Side-chain substitutions in a minibinder against 7,8-dihydroneopterin aldolase

A surface that mixes nonpolar side chains with many charged ones poses a chemical problem: a binder must cover the nonpolar groups without stranding the charges away from water. The site considered here, on the folate-pathway enzyme 7,8-dihydroneopterin aldolase from Oceanospirillaceae, sets alanines and aromatic rings among glutamates and arginines. Binding has not been measured, and all structures and effects described are computed predictions.

Target sequence: MDTIFIQGLRFDAIIGIYPQERIKKQPMVVDIEMATDIKPAALNNDLDSSINYAAVSEAVIQFCVAAEAELLETLAENLAEYLIREFNISGLRLSIGKPIAVPEAQLVGVKIARGICF

Starting sequence of the 70-residue binder: DSEYERRLREIRERALLDIAFHLIRRMKRGKRAGNERRYEKYKKRVERLIKRFSNEKYRKEAEEALREAQ

Structure prediction before any mutation:
Amino acid sequence: MDTIFIQGLRFDAIIGIYPQERIKKQPMVVDIEMATDIKPAALNNDLDSSINYAAVSEAVIQFCVAAEAELLETLAENLAEYLIREFNISGLRLSIGKPIAVPEAQLVGVKIARGICF
Amino acid sequence: DSEYERRLREIRERALLDIAFHLIRRMKRGKRAGNERRYEKYKKRVERLIKRFSNEKYRKEAEEALREAQ
């Protein structure tokens, strides 16, 4: 099973339930792995046969910024559902983290997998 | 205006619509639970999000869903 991935996608967004989190953007980091068959795109040199990681990256940023989510768990679930539908992804592994939220930690976040196992 | 740029704009607008429906579902949950504070919180967020649509079709769809949820 081939995969396309995005690692360390960093942007600022409103995320969290604390009062200061509701008014000031903070860094978020997203990792994505997507199960796909890359052979058709490779053989045909055809953009339409492959997942466009640039388009996925932009969609992730727009979704997260617009969501102004409260819980990472909810955001991860909704984002995964959206990406699978929008990009026709067979299987998705998604990680969303807040790199500055807990000073003692390097990263806190959630990891989920949806769709087929890979 | 390239085909790529059109596809990106469509992707952006569909993301906004999806978020609007999620917020509307939470708004409706608040209404069913009698939680006026939750209902108003999510209604305001949907109203703010609706202003960000540039595509008239998607904006109308979100507005109609909001109206039906009130």

In the starting model, the binder's first helix lays L8, I11, A15 and I19 along a helical face of the target that includes A55, A59, F63, A66 and Y82. Its second helix brings K41, Y42, R45 and R48 to the target's E68–E70 loop region. All substitutions are in the binder, and each design is made from and compared with the best design so far.

Design 1 carries R45Y and gives a large predicted loss. The arginine, on the second helix, hydrogen bonds to the backbone of target A67 and E68, despite lying near the like-charged target R22. With tyrosine, the binder cannot be placed reliably. A broad, rigid ring may fit poorly beside the loop, although there are no dependable contacts to confirm this.

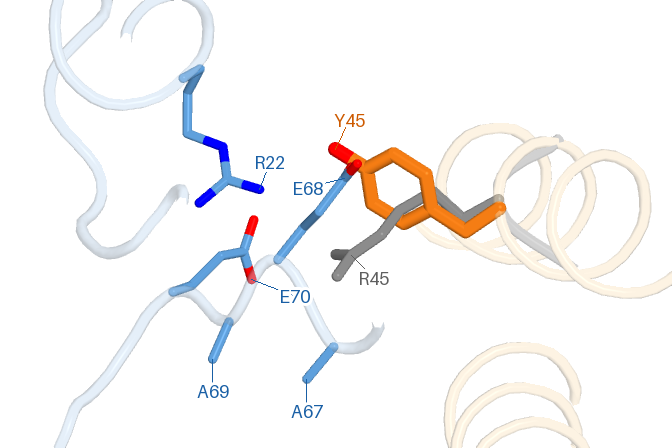
R45Y laid onto the earlier pose near target R22 and A67–E70, with the old side chain gray, the new one orange and target residues blue. Here and below, any dashes link polar atoms that lie close in one sampled model; the text follows the consensus of the predictions, so the two can differ.

Design 2 combines A15M, L16D, R48N and R52I, and the predicted loss is large. In the starting design, A15 rests on target Y82, L16 and R52 lie by target A66, and R48 pairs with target E68. The variant has no dependable binding mode. Methionine may crowd the space at position 15, but any of these substitutions could contribute.

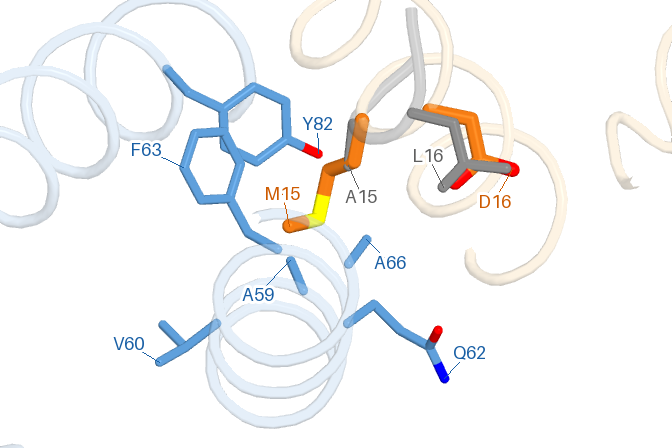
A15M and L16D laid onto the earlier pose, with target A59, Q62, F63, A66 and Y82.

Design 3 makes the substitution R26D, for a large predicted gain. The arginine, on the first helix, only grazes target T74, and the aspartate has no persistent partner. Elsewhere, binder R12 loses its salt bridge to target E58 and binder D18 leaves target F63. These contacts do not explain the gain. R26D is carried forward in the new best design so far.

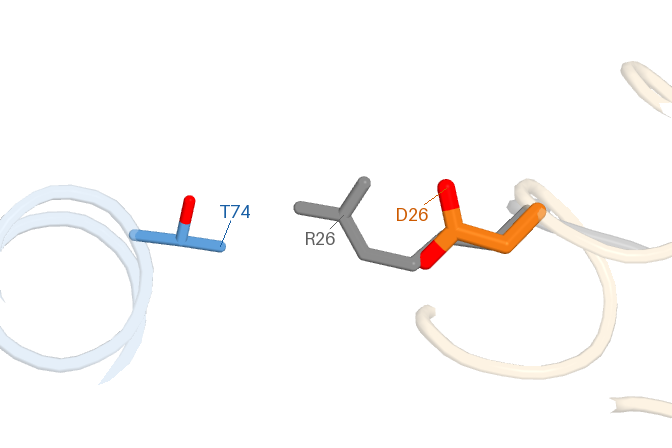
R26D beside target T74.

In design 4, I19M, K41R and R45K together bring a predicted loss. M19 covers target F63, A66 and A67 as isoleucine does, and R41 preserves the salt bridge to target E70. K45 also pairs with E70, but keeps the backbone hydrogen bond to target E68 while dropping that to A67. Binder I11 loses a backbone hydrogen bond with target Y82. These modest shifts point to no single cause.

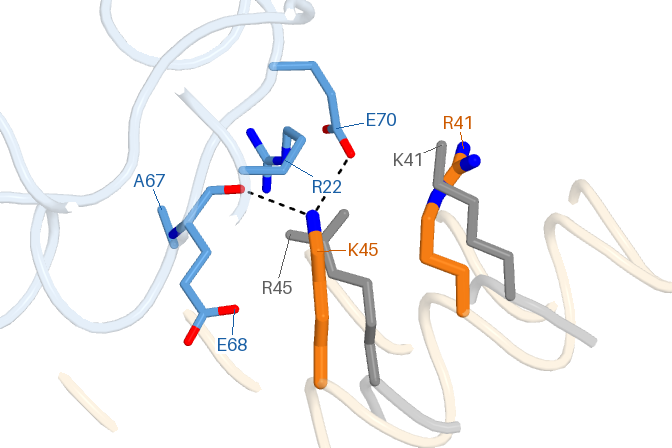
R45K and K41R with target R22, A67, E68 and E70.

Design 5 contains I19V, H22Q, R45E and R52I, and the prediction is essentially unchanged. Valine reaches the same target residues as I19. Binder H22 lies against target N78, whereas Q22 hydrogen bonds to its side chain and backbone and also touches target F63. E45 and I52 give up the contacts of the arginines they replace, which are therefore either dispensable or offset here. None of these substitutions is kept.

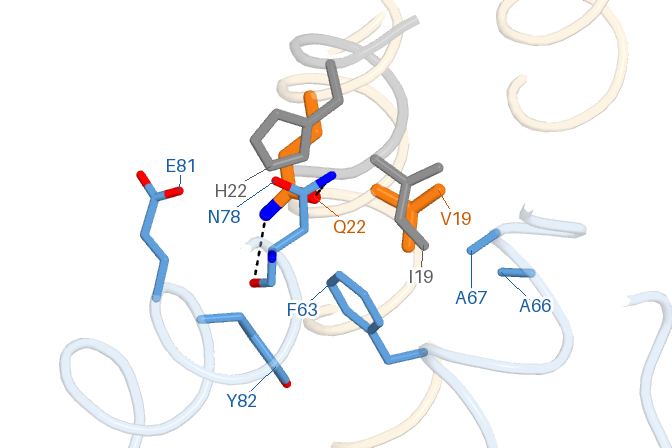
I19V and H22Q with target F63, A66, A67, N78, E81 and Y82.

R14L, L16A, Y42F and R52K make up design 6, which shows a large predicted loss. Leucine cannot reproduce the salt bridge from binder R14 to target E86, and only brushes that residue and target Y82. F42 lacks the hydroxyl that bonds to target E70, while A16 and K52 lose touch with target A66. Leaving glutamates without their partners is a plausible cause, though no substitution is tested alone.

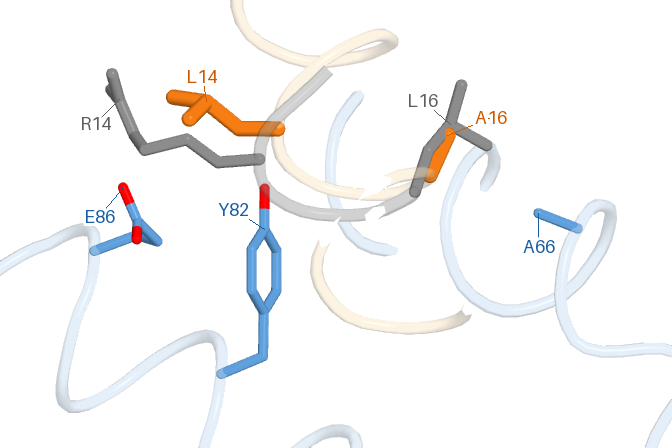
R14L and L16A with target A66, Y82 and E86.

Design 7 introduces Y4H, I11R, L16R and D18Y, with a predicted loss. R11 stays against target A59, E86 and F87 and adds a salt bridge to E86, but lacks the backbone hydrogen bond to target Y82. Y18 lies on target Y82 and R85 without the aspartate's salt bridge to R85. Positions 4 and 16 have little contact before or after. The new ion pair may not repay the cost of putting a charge in the largely nonpolar setting of position 11.

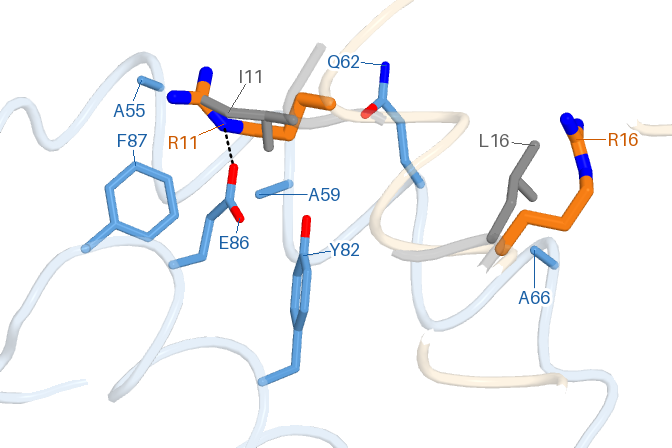
I11R and L16R with target A55, A59, Q62, A66, Y82, E86 and F87.

With L8R, A15V, I19V and E47Q, design 8 yields a predicted gain. R8 gives up leucine's contact with target A55 but forms a salt bridge to target E58. V15 extends alanine's contact with target Y82 to Q62 and F63, while V19 holds target F63 and A66 and releases A67. Position 47 stays clear of the target, and binder I11 shifts from target F87 toward A55 and E58. Fuller packing at 15 and the added ion pair are plausible contributors. The whole set is carried forward.

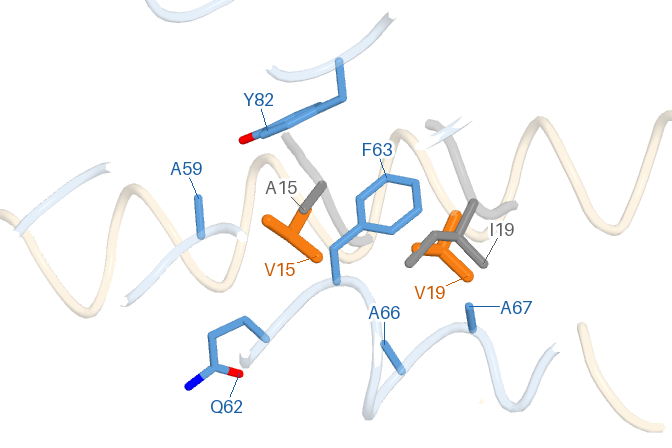
A15V and I19V with target A59, Q62, F63, A66, A67 and Y82.

Design 9 tests R7F, I11V, V19S and K41Y, and the result is a predicted loss. The binder adopts a different pose. Position 7, previously at the fringe, now meets target F63 and Y82, and position 11 moves from target A55, E58 and A59 to F63, A66 and A67. S19 leaves target F63 and A66 for L71 and T74, and Y41 loses the salt bridge to target E70. A new aromatic group and smaller side chains at 11 and 19 may together let the helix slide.

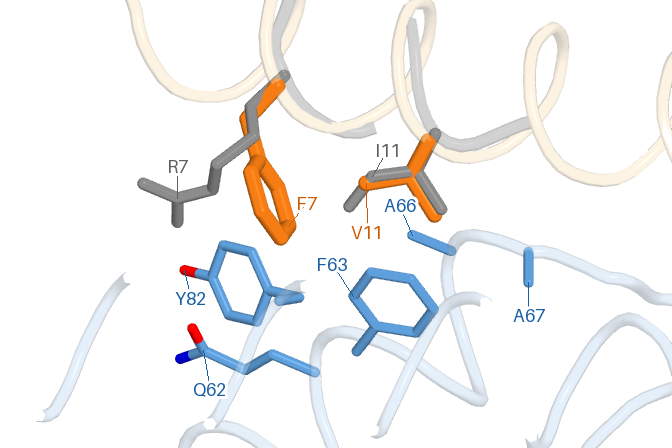
I11V and R7F, with the old binder laid onto the new pose, beside target Q62, F63, A66, A67 and Y82.

For design 10, the substitutions I11M, R14N, H22F and K41L produce a large predicted loss. M11 retains isoleucine's partners, and F22 spreads from target N78 onto F63 and E81. However, N14 trades the salt bridge to target E86 for a hydrogen bond to target Y82, and L41 cannot pair with target E70. As in design 6, removing partners of these glutamates is a reasonable suspect.

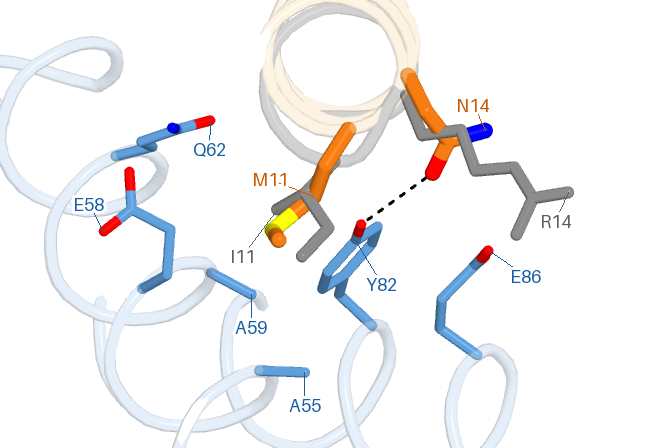
I11M and R14N with target A55, E58, A59, Q62, Y82 and E86.

Design 11 carries D18P alone and registers a predicted loss. Proline keeps the contact with target Y82 but loses target F63 and the salt bridge to target R85, while binder H22 picks up target F63 and E81. Proline has no backbone amide hydrogen, so disturbance of the first helix may matter more than the missing charge.

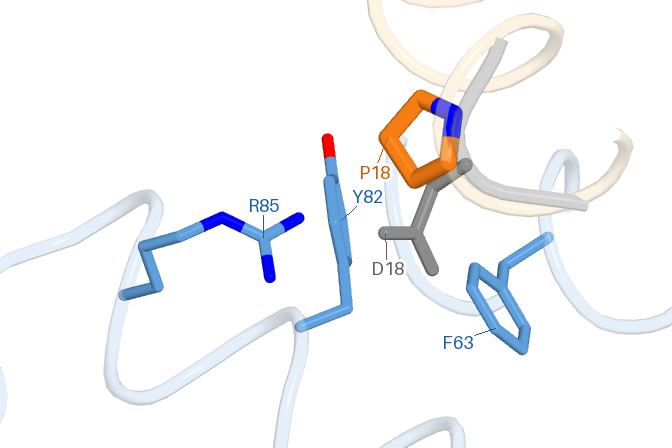
D18P with target F63, Y82 and R85.

Design 12 joins R7G, D18A and H22F, giving a predicted gain. G7 removes a marginal contact with target N52 and A55. A18, like proline, rests on target Y82 and forgoes F63 and R85, but alanine suits a helix. Where histidine rests on target N78, F22 covers F63, N78, E81 and Y82. Binder R25 now hydrogen bonds to target N78 and pairs with target E81. A small residue at 18 may leave room for the ring one turn away, although H22F also occurs in design 10 and cannot take sole credit. All three substitutions are carried forward.

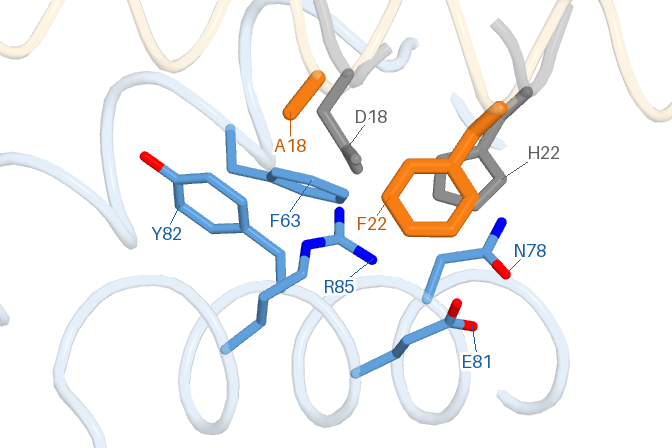
H22F and D18A with target F63, N78, E81, Y82 and R85.

R8K, in design 13, leaves the prediction about level. Lysine lies against target E58 without the arginine's salt bridge, which suggests that this particular bond is not essential. Arginine is retained.

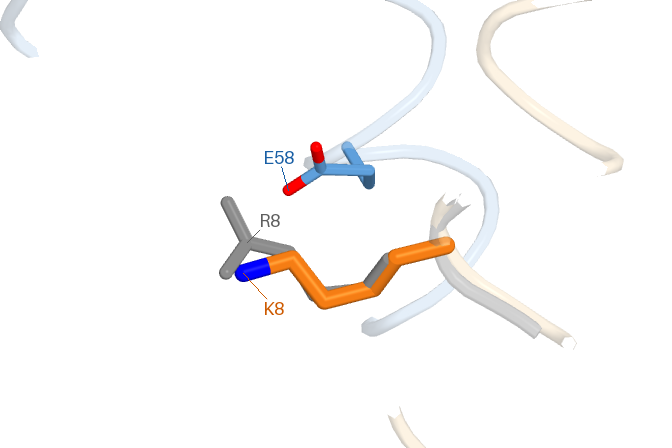
R8K beside target E58.

Design 14 substitutes R48K, with no appreciable predicted change. In the best design so far, R48 only skims target E68, and lysine makes no lasting contact, so little appears to be at stake. The substitution is not adopted.

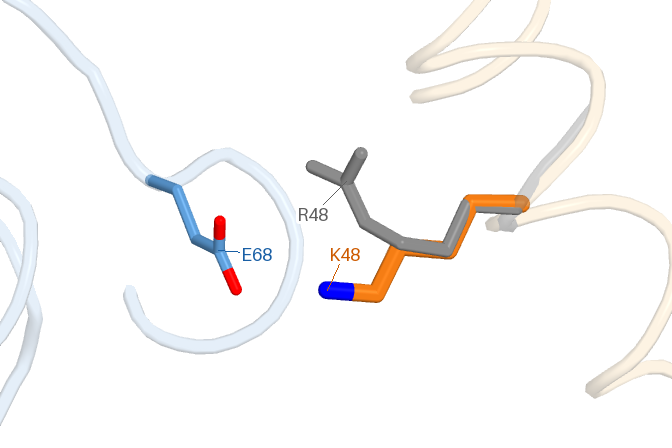
R48K beside target E68.

Design 15 groups R12L, V15M, F22L and R52F, and a large predicted loss follows. Beforehand, R12 lies on target Q62, V15 sits among target A59, Q62, F63 and Y82, F22 covers the patch around target N78, and R52 grazes target A66. No reliable complex emerges for the variant. Design 2 also has methionine at 15, consistent with limited room there, but neither design isolates it.

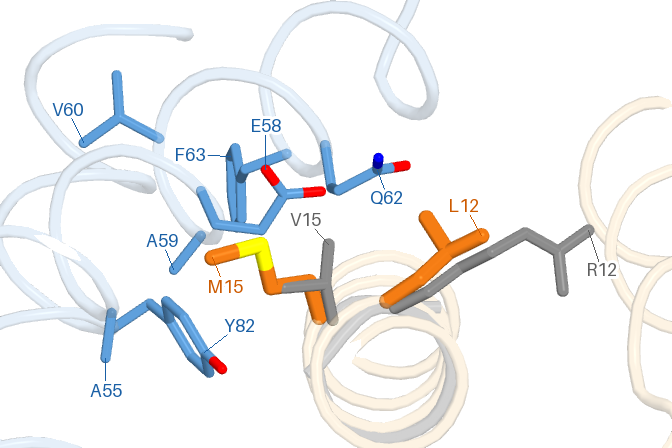
V15M and R12L laid onto the earlier pose, with target A55, E58, A59, Q62, F63 and Y82.

In design 16, R8M, I11V, R12D and F22L lead to a large predicted loss. M8 disengages from target E58, and V11 keeps target A59 but loses A55 and E58. D12 still touches target Q62, though it brings negative charge to an acidic surface. L22 holds target F63 and N78 but loses E81 and Y82, and binder R25 no longer pairs with E81. Thinner packing and poorer charge matching probably both contribute.

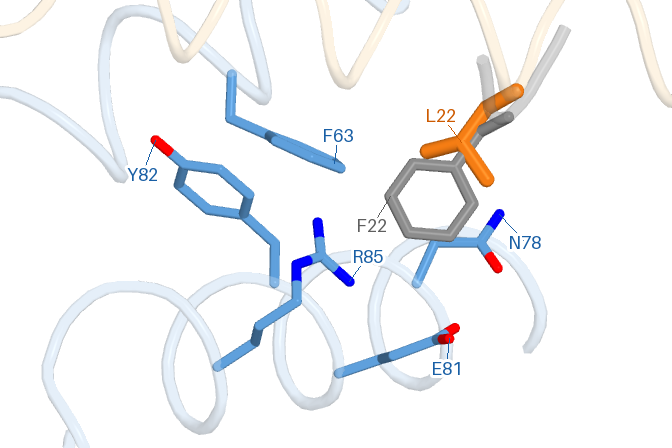
F22L with target F63, N78, E81, Y82 and R85.

Design 17 carries R45M and is predicted to perform much as before. Methionine only brushes target A67 and E68, shedding both the backbone hydrogen bonds and the like-charge approach to target R22. Binder Y42 also loses its hydrogen bond to target E70. With design 5, this suggests that the loss in design 1 reflects tyrosine itself more than the absence of arginine. R45 is retained.

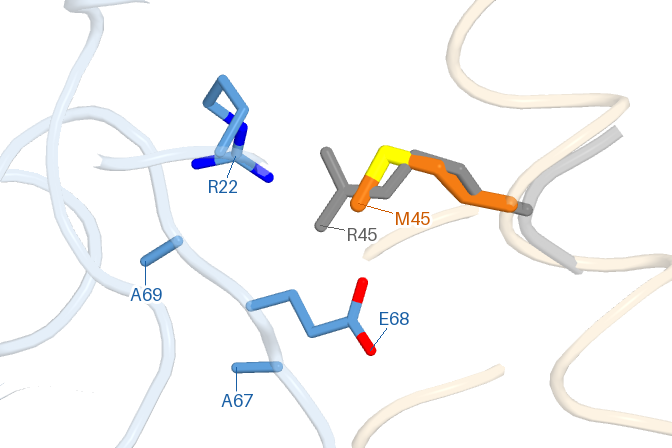
R45M with target R22, A67, E68 and A69.

The best design overall is design 12, which carries R7G, L8R, A15V, D18A, I19V, H22F, R26D and E47Q. It shows a large predicted gain over the start, with a confidently modelled interface.

Final binder sequence: DSEYERGRREIRERVLLAVAFFLIRDMKRGKRAGNERRYEKYKKRVQRLIKRFSNEKYRKEAEEALREAQ

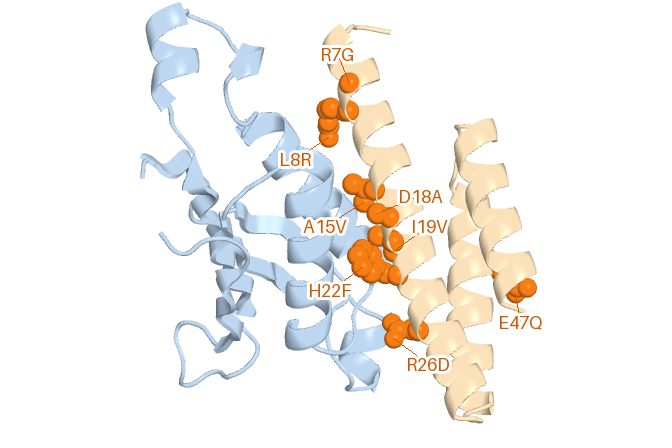
The final complex, with the target pale blue, the binder pale orange and side chains that differ from the start as orange spheres.

For this target, the predictions favor a nonpolar stripe along the binder's first helix: isoleucine at 11 over target A55 and A59, valines at 15 and 19 around target F63, alanine at 18 on target Y82, and phenylalanine at 22 across target F63, N78, E81 and Y82. Around it they favor basic side chains facing target glutamates, especially binder R14 at E86 and K41 at E70, with R25 at E81 and arginine or lysine at 8 near E58. Most of these preferences are inferred from combined substitutions. Aspartate at 26 is favored over arginine on its own, for no evident reason, while positions 45 and 48 tolerate some change.

The predictions disfavor proline at 18 and tyrosine at 45. Less directly, they argue against methionine at 15, shrinking the side chains at 11 and 22, and removing the positive charges at 14 and 41.